An isoleucine on one of the target's helices is touched by all three helices of the starting minibinder, and around it lies a mixture of greasy and polar side chains. The target is a fungal N-terminal domain-containing protein from Mytilinidiales. All structures and binding effects here are computed, not measured.

Target sequence: MPAFGYSVGDCVASVDLLVRIIKALRDSGGSASEFQQLQIDLEFLGAVLNQLKILDLVPSGTSASQIDTATRFVQSTQGALSALLEKVGKFKDSLAKSPLRGKLPSALRKAQWALMYSNDIAKLRQKLTNNTISLNLFLETQSVGHSKAMALAFTSS

Starting binder, 87 residues: GLTKKQAKKVDRSSRKDRKALPRAQRRYLRAAAEDADGDDARRRDRRMRRAARRIARPLKRIKRRIQRAAGGSGPLSPSDLLVFASL

Predicted complex (target, then binder):
């Protein structure tokens, strides 16, 4: 199916990935503060992607160059989310097979810390942060009201 | 436009601004998750707007740095934002 500018399907796929990551984090010990921080980061990114979806539904004045740029943002985000889901999913699966399942809280906390401070997770989080910054600024350039992009974009459902 | 070298300089000079975002984002999302109505909803919305402004300030500083590094005073270029995102 040909995409009309940047693909709404790619936005939907990216939101699906982040929801699956959040679920995997909650299943792996959802009260851990580092997991909660990552969940918040992902929820914020989800809000930004939802605003990008809404922008695609109002196509007037959008150039082909801007559409290509938005597509590249979403695809880069999707790639980072796919990699993050793989790592968190492996962690969740490892806990399901392990004697750590609710029996040794200190060992579980150590494993959660080892995951969140790993080099791979740190790189993915920084990339997602830079993507979120760039997406927010991109939405600002596409917005009719400048204050809406910064203050009110995140208040819509 | 913005080169990778210029984008890295912007990223380094924006370290404090990047690190300020998570606290404001957390406050915004906590307020947004509150199930409130009436006067409580007005106070929740005020906290959300304050958090949104705390998100907007570091983003505005990062935006200005990208614009200066790219040599332009015009609208922020989407392609320059892609270079920044690719770091």
């Amino acid at each position: 199916m040909p995409a009309f500018g940047y693909s709404v399907g790619d936005c939907v796929a990216s939101v699906d990935l982040l929801v699956r990551i959040i679920k995997a984090l909650r299943d792996s010990g959802g009260s851990a503060s580092e997991f909660q921080q990552l969940q918040i980061d992902l929820e914020f990114l989800g809000a930004v992607l939802n605003q990008l979806k809404i922008l695609d539904l109002v196509p007037s004045g959008t150039s082909a160059s801007q559409i290509d740029t938005a597509t590249r943002f979403v695809q880069s985000t999707q790639g980072a989310l796919s990699a993050l889901l793989e790592k968190v999913g492996k962690f969740k699966d490892s806990l399901a097979k392990s004697p750590l399942r609710g029996k040794l809280p200190s060992a579980l906390r150590k494993a959660q810390w080892a995951l969140m401070y790993s080099n791979d997770i740190a790189k993915l989080r920084q990339k997602l942060t830079n993507n979120t910054i760039s997406l927010n600024l991109f939405l600002e350039t596409q917005s009719v009201g400048h204050s809406k992009a910064m203050a009110l974009a995140f208040t819509s459902s | 436009g913005l080169t990778k070298k210029q984008a890295k300089k912007v990223d380094r000079s924006s370290r404090k601004d990047r690190k300020a975002l998570p606290r404001a984002q957390r406050r915004y999302l906590r307020a947004a998750a509150e199930d409130a109505d009436g006067d409580d909803a007005r106070r929740r919305d005020r906290r959300m707007r304050r958090a949104a402004r705390r998100i907007a300030r570091p983003l505005k500083r990062i935006k200005r740095r990208i614009q200066r590094a790219a040599g332009g005073s015009g609208p922020l270029s989407p392609s320059d934002l892609l270079v920044f995102a690719s770091l």

That isoleucine is the target's Ile133. Every substitution is made in the binder, and each design is compared with the parent sequence, meaning the best one so far.

## Design 1: Ile66Leu/Leu87Val

Ile66, in binder helix 2, grazes the target's Leu137, while Leu87, at the tail, brushes the target's Asn130. What does Ile66Leu/Leu87Val do to such marginal contacts?

Result: The modelled interaction gets stronger, and this becomes the parent sequence. Leu66 still grazes Leu137, and Val87 lightly touches the target's Gln126 and Asn130. The pose shifts, and binder Leu76 leaves Leu137. These faint contacts explain little, and neither substitution can take the credit alone.

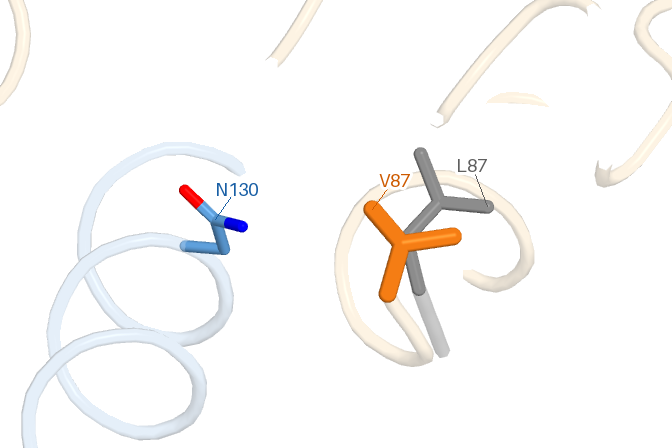
Leu87Val near the target's Asn130, with the old side chain gray, the new one orange and target residues blue. These views use one predicted model apiece and draw its polar contacts as dashes; the discussion ignores those that don't recur across predictions.

## Design 2: Arg18Lys/Ala85Leu

Arg18, in helix 1, lies against the target's Gln126, Thr129 and Ile133. Ala85, in helix 3, touches the target's Phe73 and Asn131, and its backbone hydrogen-bonds to Ser134. How does Arg18Lys/Ala85Leu fare?

Result: It is far less likely to bind, by the model, and is dropped. No reliable pose emerges. Leucine may be too large for alanine's place, though lysine could also contribute.

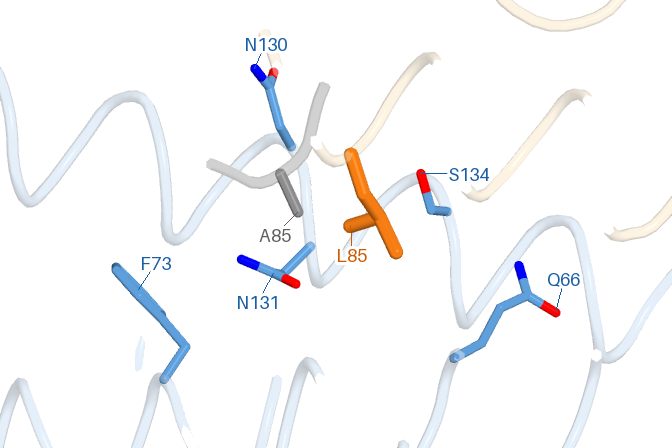
Ala85Leu among the target's Phe73, Asn131 and Ser134.

## Design 3: Asp11Leu/Ala85Leu

Asp11, in helix 1, hydrogen-bonds to the target's Gln126 and Asn130, and Ala85 sits against Phe73 and Asn131 as before. What happens with Asp11Leu/Ala85Leu?

Result: The pair is predicted to impair binding severely, so the parent sequence stays. Again the model cannot place the binder with confidence. Leu85 is the common suspect, although neither design tests it alone.

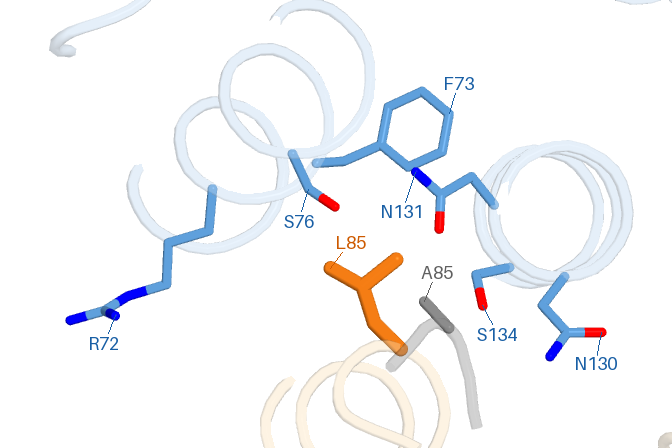
Ala85Leu with the target's Phe73, Ser76, Asn131 and Ser134.

## Design 4: Leu81Asp

Leu81, in helix 3, rests on the target's Leu137 and Phe138, with a backbone hydrogen bond to Ser134. What follows from introducing a charge through Leu81Asp?

Result: The design greatly underperforms in silico and is discarded, with no dependable pose. Burying a carboxylate against hydrocarbon probably costs it water without supplying polar partners in return.

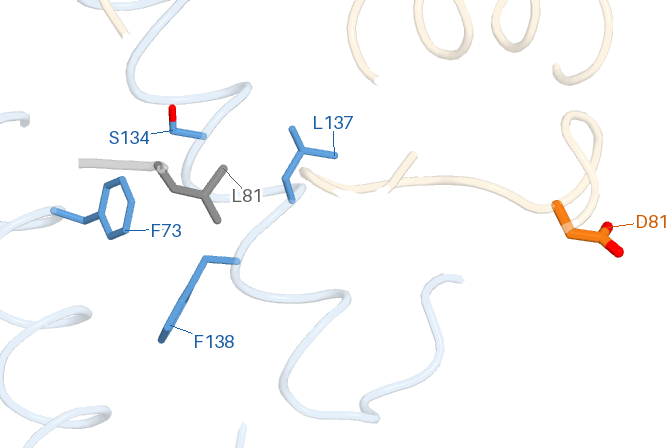
Leu81Asp, laid onto the earlier design's pose, beside the target's Phe73, Ser134, Leu137 and Phe138.

## Design 5: Tyr28Phe

Tyr28, in helix 1, has no consistent target contact in the parent sequence. Does removing its hydroxyl with Tyr28Phe matter?

Result: The modelled interaction gets weaker, so tyrosine stays. Phe28 meets the target's Phe154, and the pose shifts. Binder Leu29 and Ile55 reach the target's Phe44, but Leu21 leaves it, and Pro22 loses the target's Ile40 and Asp41. The rearrangement may cost more than the new ring contact returns.

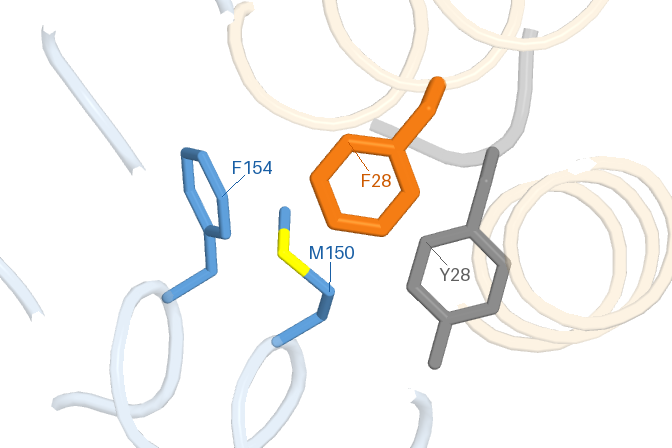
Tyr28Phe near the target's Met150 and Phe154.

## Design 6: Ile62Tyr

Ile62, in helix 2, leans on the target's Ile133. How does an aromatic ring, from Ile62Tyr, compare?

Result: It scores below the parent sequence and is set aside. Tyr62 still touches Ile133, but binder Arg18 loses both that residue and Gln126, while Ile55 replaces Leu21 on the target's Phe44. The ring plausibly crowds a surface that several side chains share.

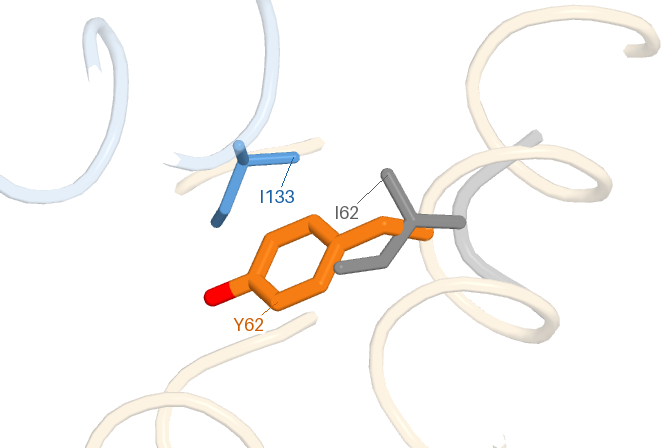
Ile62Tyr against the target's Ile133.

## Design 7: Asp11Tyr/Pro58Ala

Asp11 hydrogen-bonds to the target's Gln126 and Asn130, whereas Pro58, in helix 2, makes no lasting target contact. Which way does Asp11Tyr/Pro58Ala go?

Result: The pair is predicted to improve binding and is carried forward. Tyr11 lies against Gln126 and Asn130. The binder's backbone gains hydrogen bonds from Ala85 to the target's Asn131 and from Val87 to Gln126, though Arg18 leaves Gln126. Ala58 stays clear of the target but may steady its helix, since alanine has the backbone NH that proline lacks. Either substitution could be responsible.

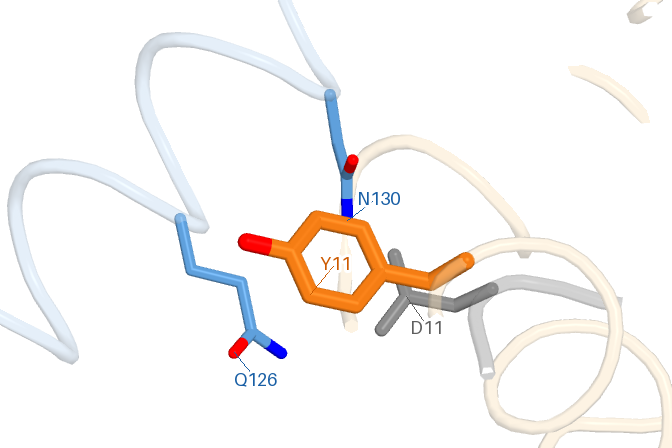
Asp11Tyr beside the target's Gln126 and Asn130.

## Design 8: Leu59Ala/Ala85Thr

Leu59, in helix 2, covers the target's Asn136 and Leu137, while Ala85 nestles against Phe73 and Asn131. Leu59Ala/Ala85Thr shrinks one and enlarges the other. What is the net effect?

Result: Predicted binding is much weaker, and both are rejected. No convincing pose is found. Lost packing at 59, a branched side chain crowding 85, or both could account for it.

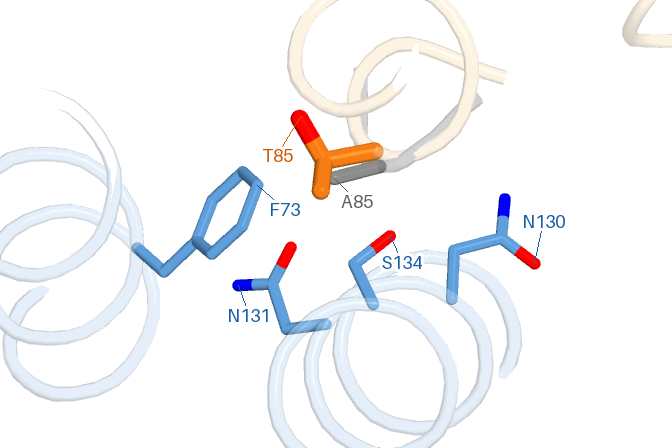
Ala85Thr among the target's Phe73, Asn131 and Ser134.

## Design 9: Gln25Leu/Tyr28Val

Gln25, in helix 1, touches the target's Phe44 and Ala47, and Tyr28 has no regular partner. What comes of Gln25Leu/Tyr28Val?

Result: The design underperforms the parent sequence in silico and is not kept. Leu25 reaches the target's Ile40, Phe44 and Phe154, and Val28 also touches Phe154. However, binder Arg26 loses its salt bridge to the target's Glu43, Pro22 leaves Phe44, and Leu59 leaves Leu137. New hydrophobic contacts may come at the expense of existing ones.

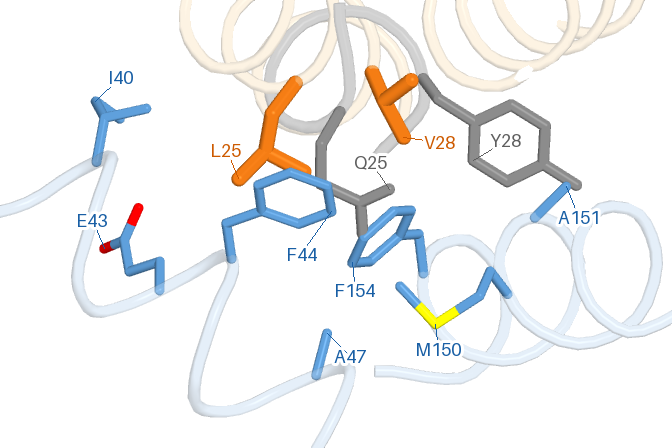
Gln25Leu/Tyr28Val with the target's Ile40, Phe44, Ala47 and Phe154.

## Design 10: Phe84Thr

Phe84, in helix 3, spreads over the target's Asn130 and Ile133, and its backbone hydrogen-bonds to Asn130. What does Phe84Thr do?

Result: It scores far below the parent sequence, which stands. The binder's placement becomes uncertain, probably because small, polar threonine cannot cover the same surface.

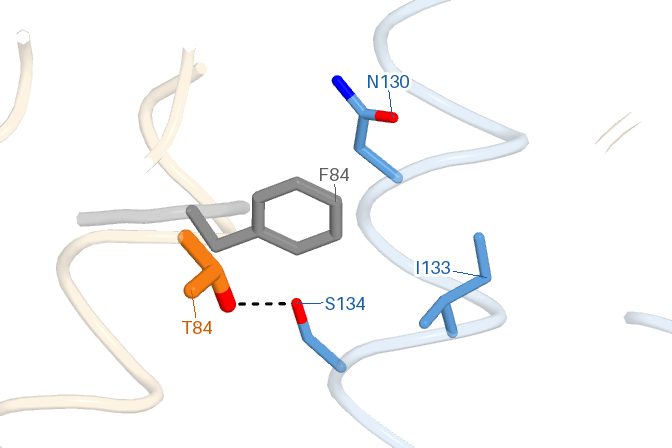
Phe84Thr near the target's Asn130, Ile133 and Ser134.

## Design 11: Tyr11Leu

Tyr11 rests along the target's Gln126 and Asn130. How does an aliphatic side chain, from Tyr11Leu, perform here?

Result: The model makes this design less likely to bind, so Tyr11 remains. Leu11 touches only Gln126, and binder Ala85 loses its backbone bond to the target's Asn131. Tyrosine's longer, flat side chain seems better at spanning the two amides. Leu11 does permit a pose here, which points further toward Leu85 as the trouble in design 3.

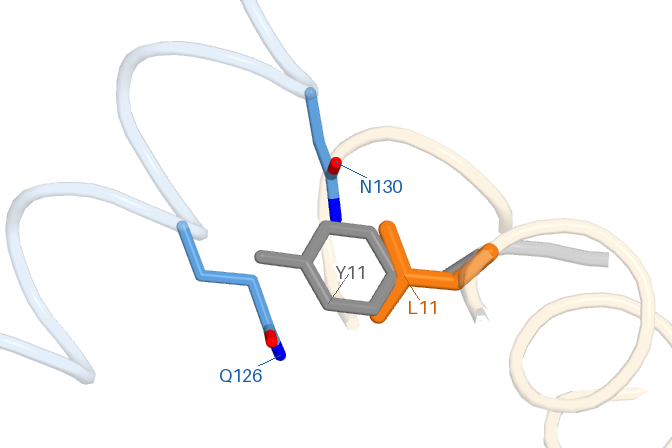
Tyr11Leu beside the target's Gln126 and Asn130.

## Design 12: Phe84Leu

Phe84 again lies across the target's Asn130 and Ile133. Phe84Leu keeps it hydrophobic but removes the ring. How do the two compare?

Result: Leucine is predicted to impair binding greatly and is dropped, with no trustworthy pose. Taken with threonine, this suggests that the position needs the ring's breadth as well as its greasiness.

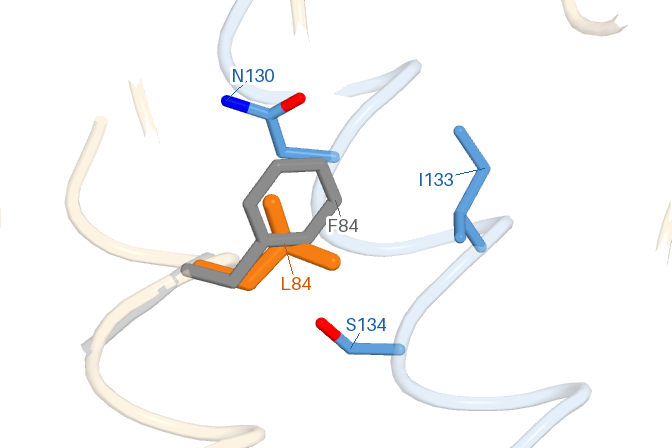
Phe84Leu near the target's Asn130, Ile133 and Ser134.

## Design 13: Arg23Trp/Leu82Ala

Arg23, in helix 1, skims the target's Gln37 and Ile40. Leu82, in helix 3, contacts the target's Thr69, Arg72 and Phe73. Where does Arg23Trp/Leu82Ala leave the design?

Result: It scores about level with the parent sequence, which is retained. Trp23 meets the target's Gln36 and Ile40 and hydrogen-bonds to Gln37. Ala82 keeps only Phe73, and binder Leu59 leaves the target's Leu137. Gains and losses may cancel, or neither may matter much.

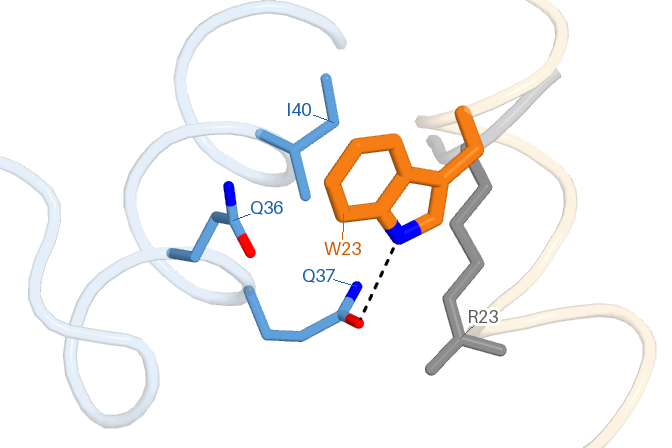
Arg23Trp with the target's Gln36, Gln37 and Ile40.

## Design 14: Pro22Ser

Pro22, in helix 1, presses on the target's Ile40, Asp41 and Phe44. What changes with Pro22Ser?

Result: The design outperforms the parent sequence in silico and replaces it. Ser22 hydrogen-bonds to the target's Gln37, binder Tyr28 reaches the target's Phe154, and Leu81 settles against Ser134. Proline's packing goes, along with the Arg26 salt bridge and some contact from Leu21 and Leu59. A hydroxyl probably suits this polar edge, and removing proline may also relax the helix.

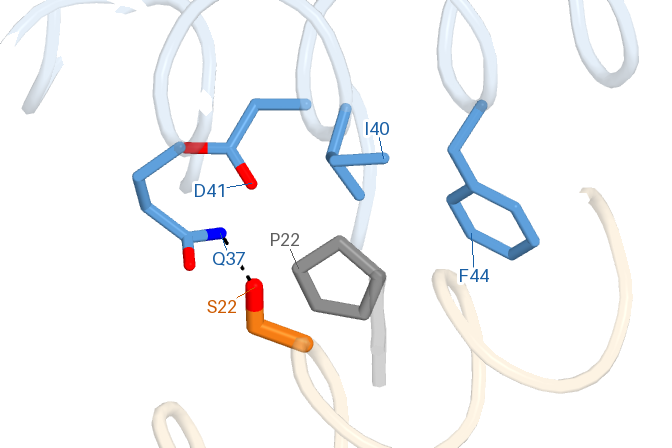
Pro22Ser among the target's Gln37, Ile40, Asp41 and Phe44.

## Design 15: Ala85Asn

Ala85 touches the target's Phe73 and Asn131, with a backbone bond to the latter. How does a polar amide, from Ala85Asn alone, fare?

Result: The modelled interaction gets much weaker, and alanine stays. Asn85 does hydrogen-bond to the target's Ser76 and Asn131 and touches Phe73 and Ser134, but binder Leu81 loses its packing against Ser134. Every larger residue tried at 85 accompanies a steep predicted loss, suggesting a tight space where added hydrogen bonds cannot pay for bulk.

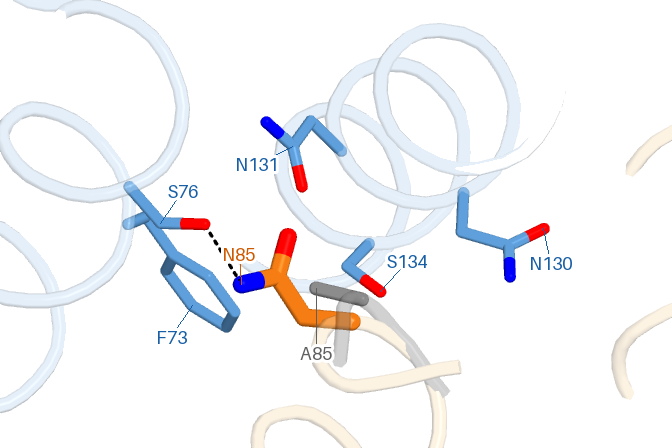
Ala85Asn with the target's Phe73, Ser76, Asn131 and Ser134.

## Design 16: Gln25Ala

Gln25 now touches only the target's Phe44. What does trimming it through Gln25Ala do?

Result: The design is more likely to bind, by the model, and is adopted. Ala25 keeps the Phe44 contact, and binder Leu21 regains it. Ser22 adds a hydrogen bond to the target's Asp41, and Leu29 reaches the target's Glu43. A small side chain probably lets helix 1 settle closer, consistent with the bulkier Leu25 bringing no gain in design 9.

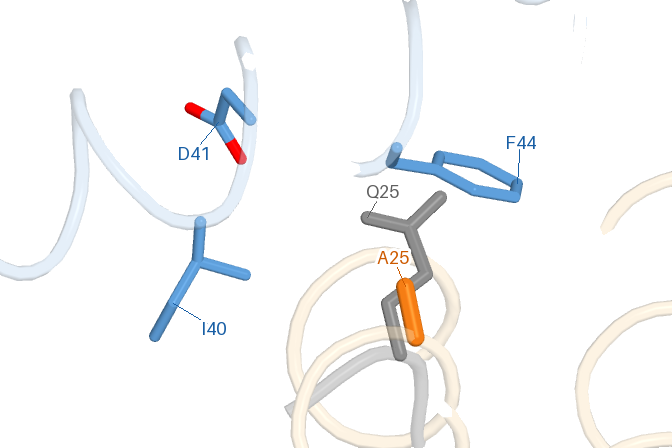
Gln25Ala near the target's Ile40, Asp41 and Phe44.

## What the target asks of a binder

Design 16 is the best overall. It carries Asp11Tyr/Pro22Ser/Gln25Ala/Pro58Ala/Ile66Leu/Leu87Val, has a confidently modelled interface, and is predicted to bind far better than the starting binder.

Final binder: GLTKKQAKKVYRSSRKDRKALSRAARRYLRAAAEDADGDDARRRDRRMRRAARRIARALKRIKRRLQRAAGGSGPLSPSDLLVFASV

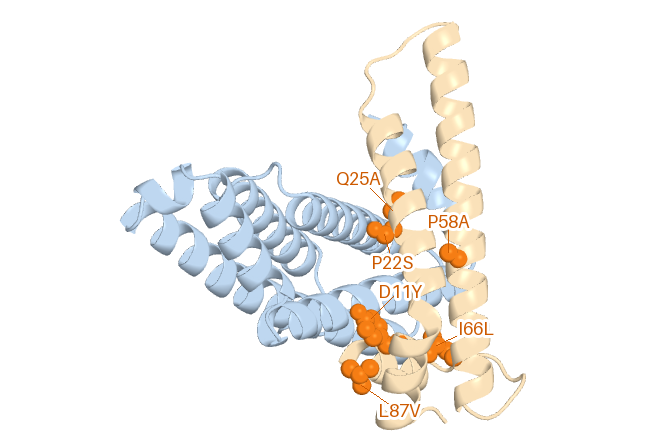
The final complex, with the target pale blue, the binder pale orange and side chains that differ from the start as orange spheres.

The predictions depend most sharply on binder helix 3. They favor hydrophobic Leu81 against the target's Phe73, Leu137 and Phe138, aromatic Phe84 over Asn130 and Ile133, and tiny Ala85 beside Phe73 and Asn131. All three also make backbone hydrogen bonds to the target.

In helix 1, they favor tyrosine over leucine at 11, along the target's Gln126 and Asn130, a serine hydroxyl at 22 for Gln37 and Asp41, and alanine at 25 against Phe44. Tyr28 is preferred to phenylalanine, and in the final model it hydrogen-bonds to the backbone of the target's Met150 and Ala151. In helix 2, aliphatic Leu59 and Ile62 help enclose the target's Ile133.

The predictions argue against a negative charge at 81, losing the ring at 84, anything larger than alanine at 85, and a bulky ring at 62. On this surface they favor side chains that leave their neighbors well seated over those that merely add contacts.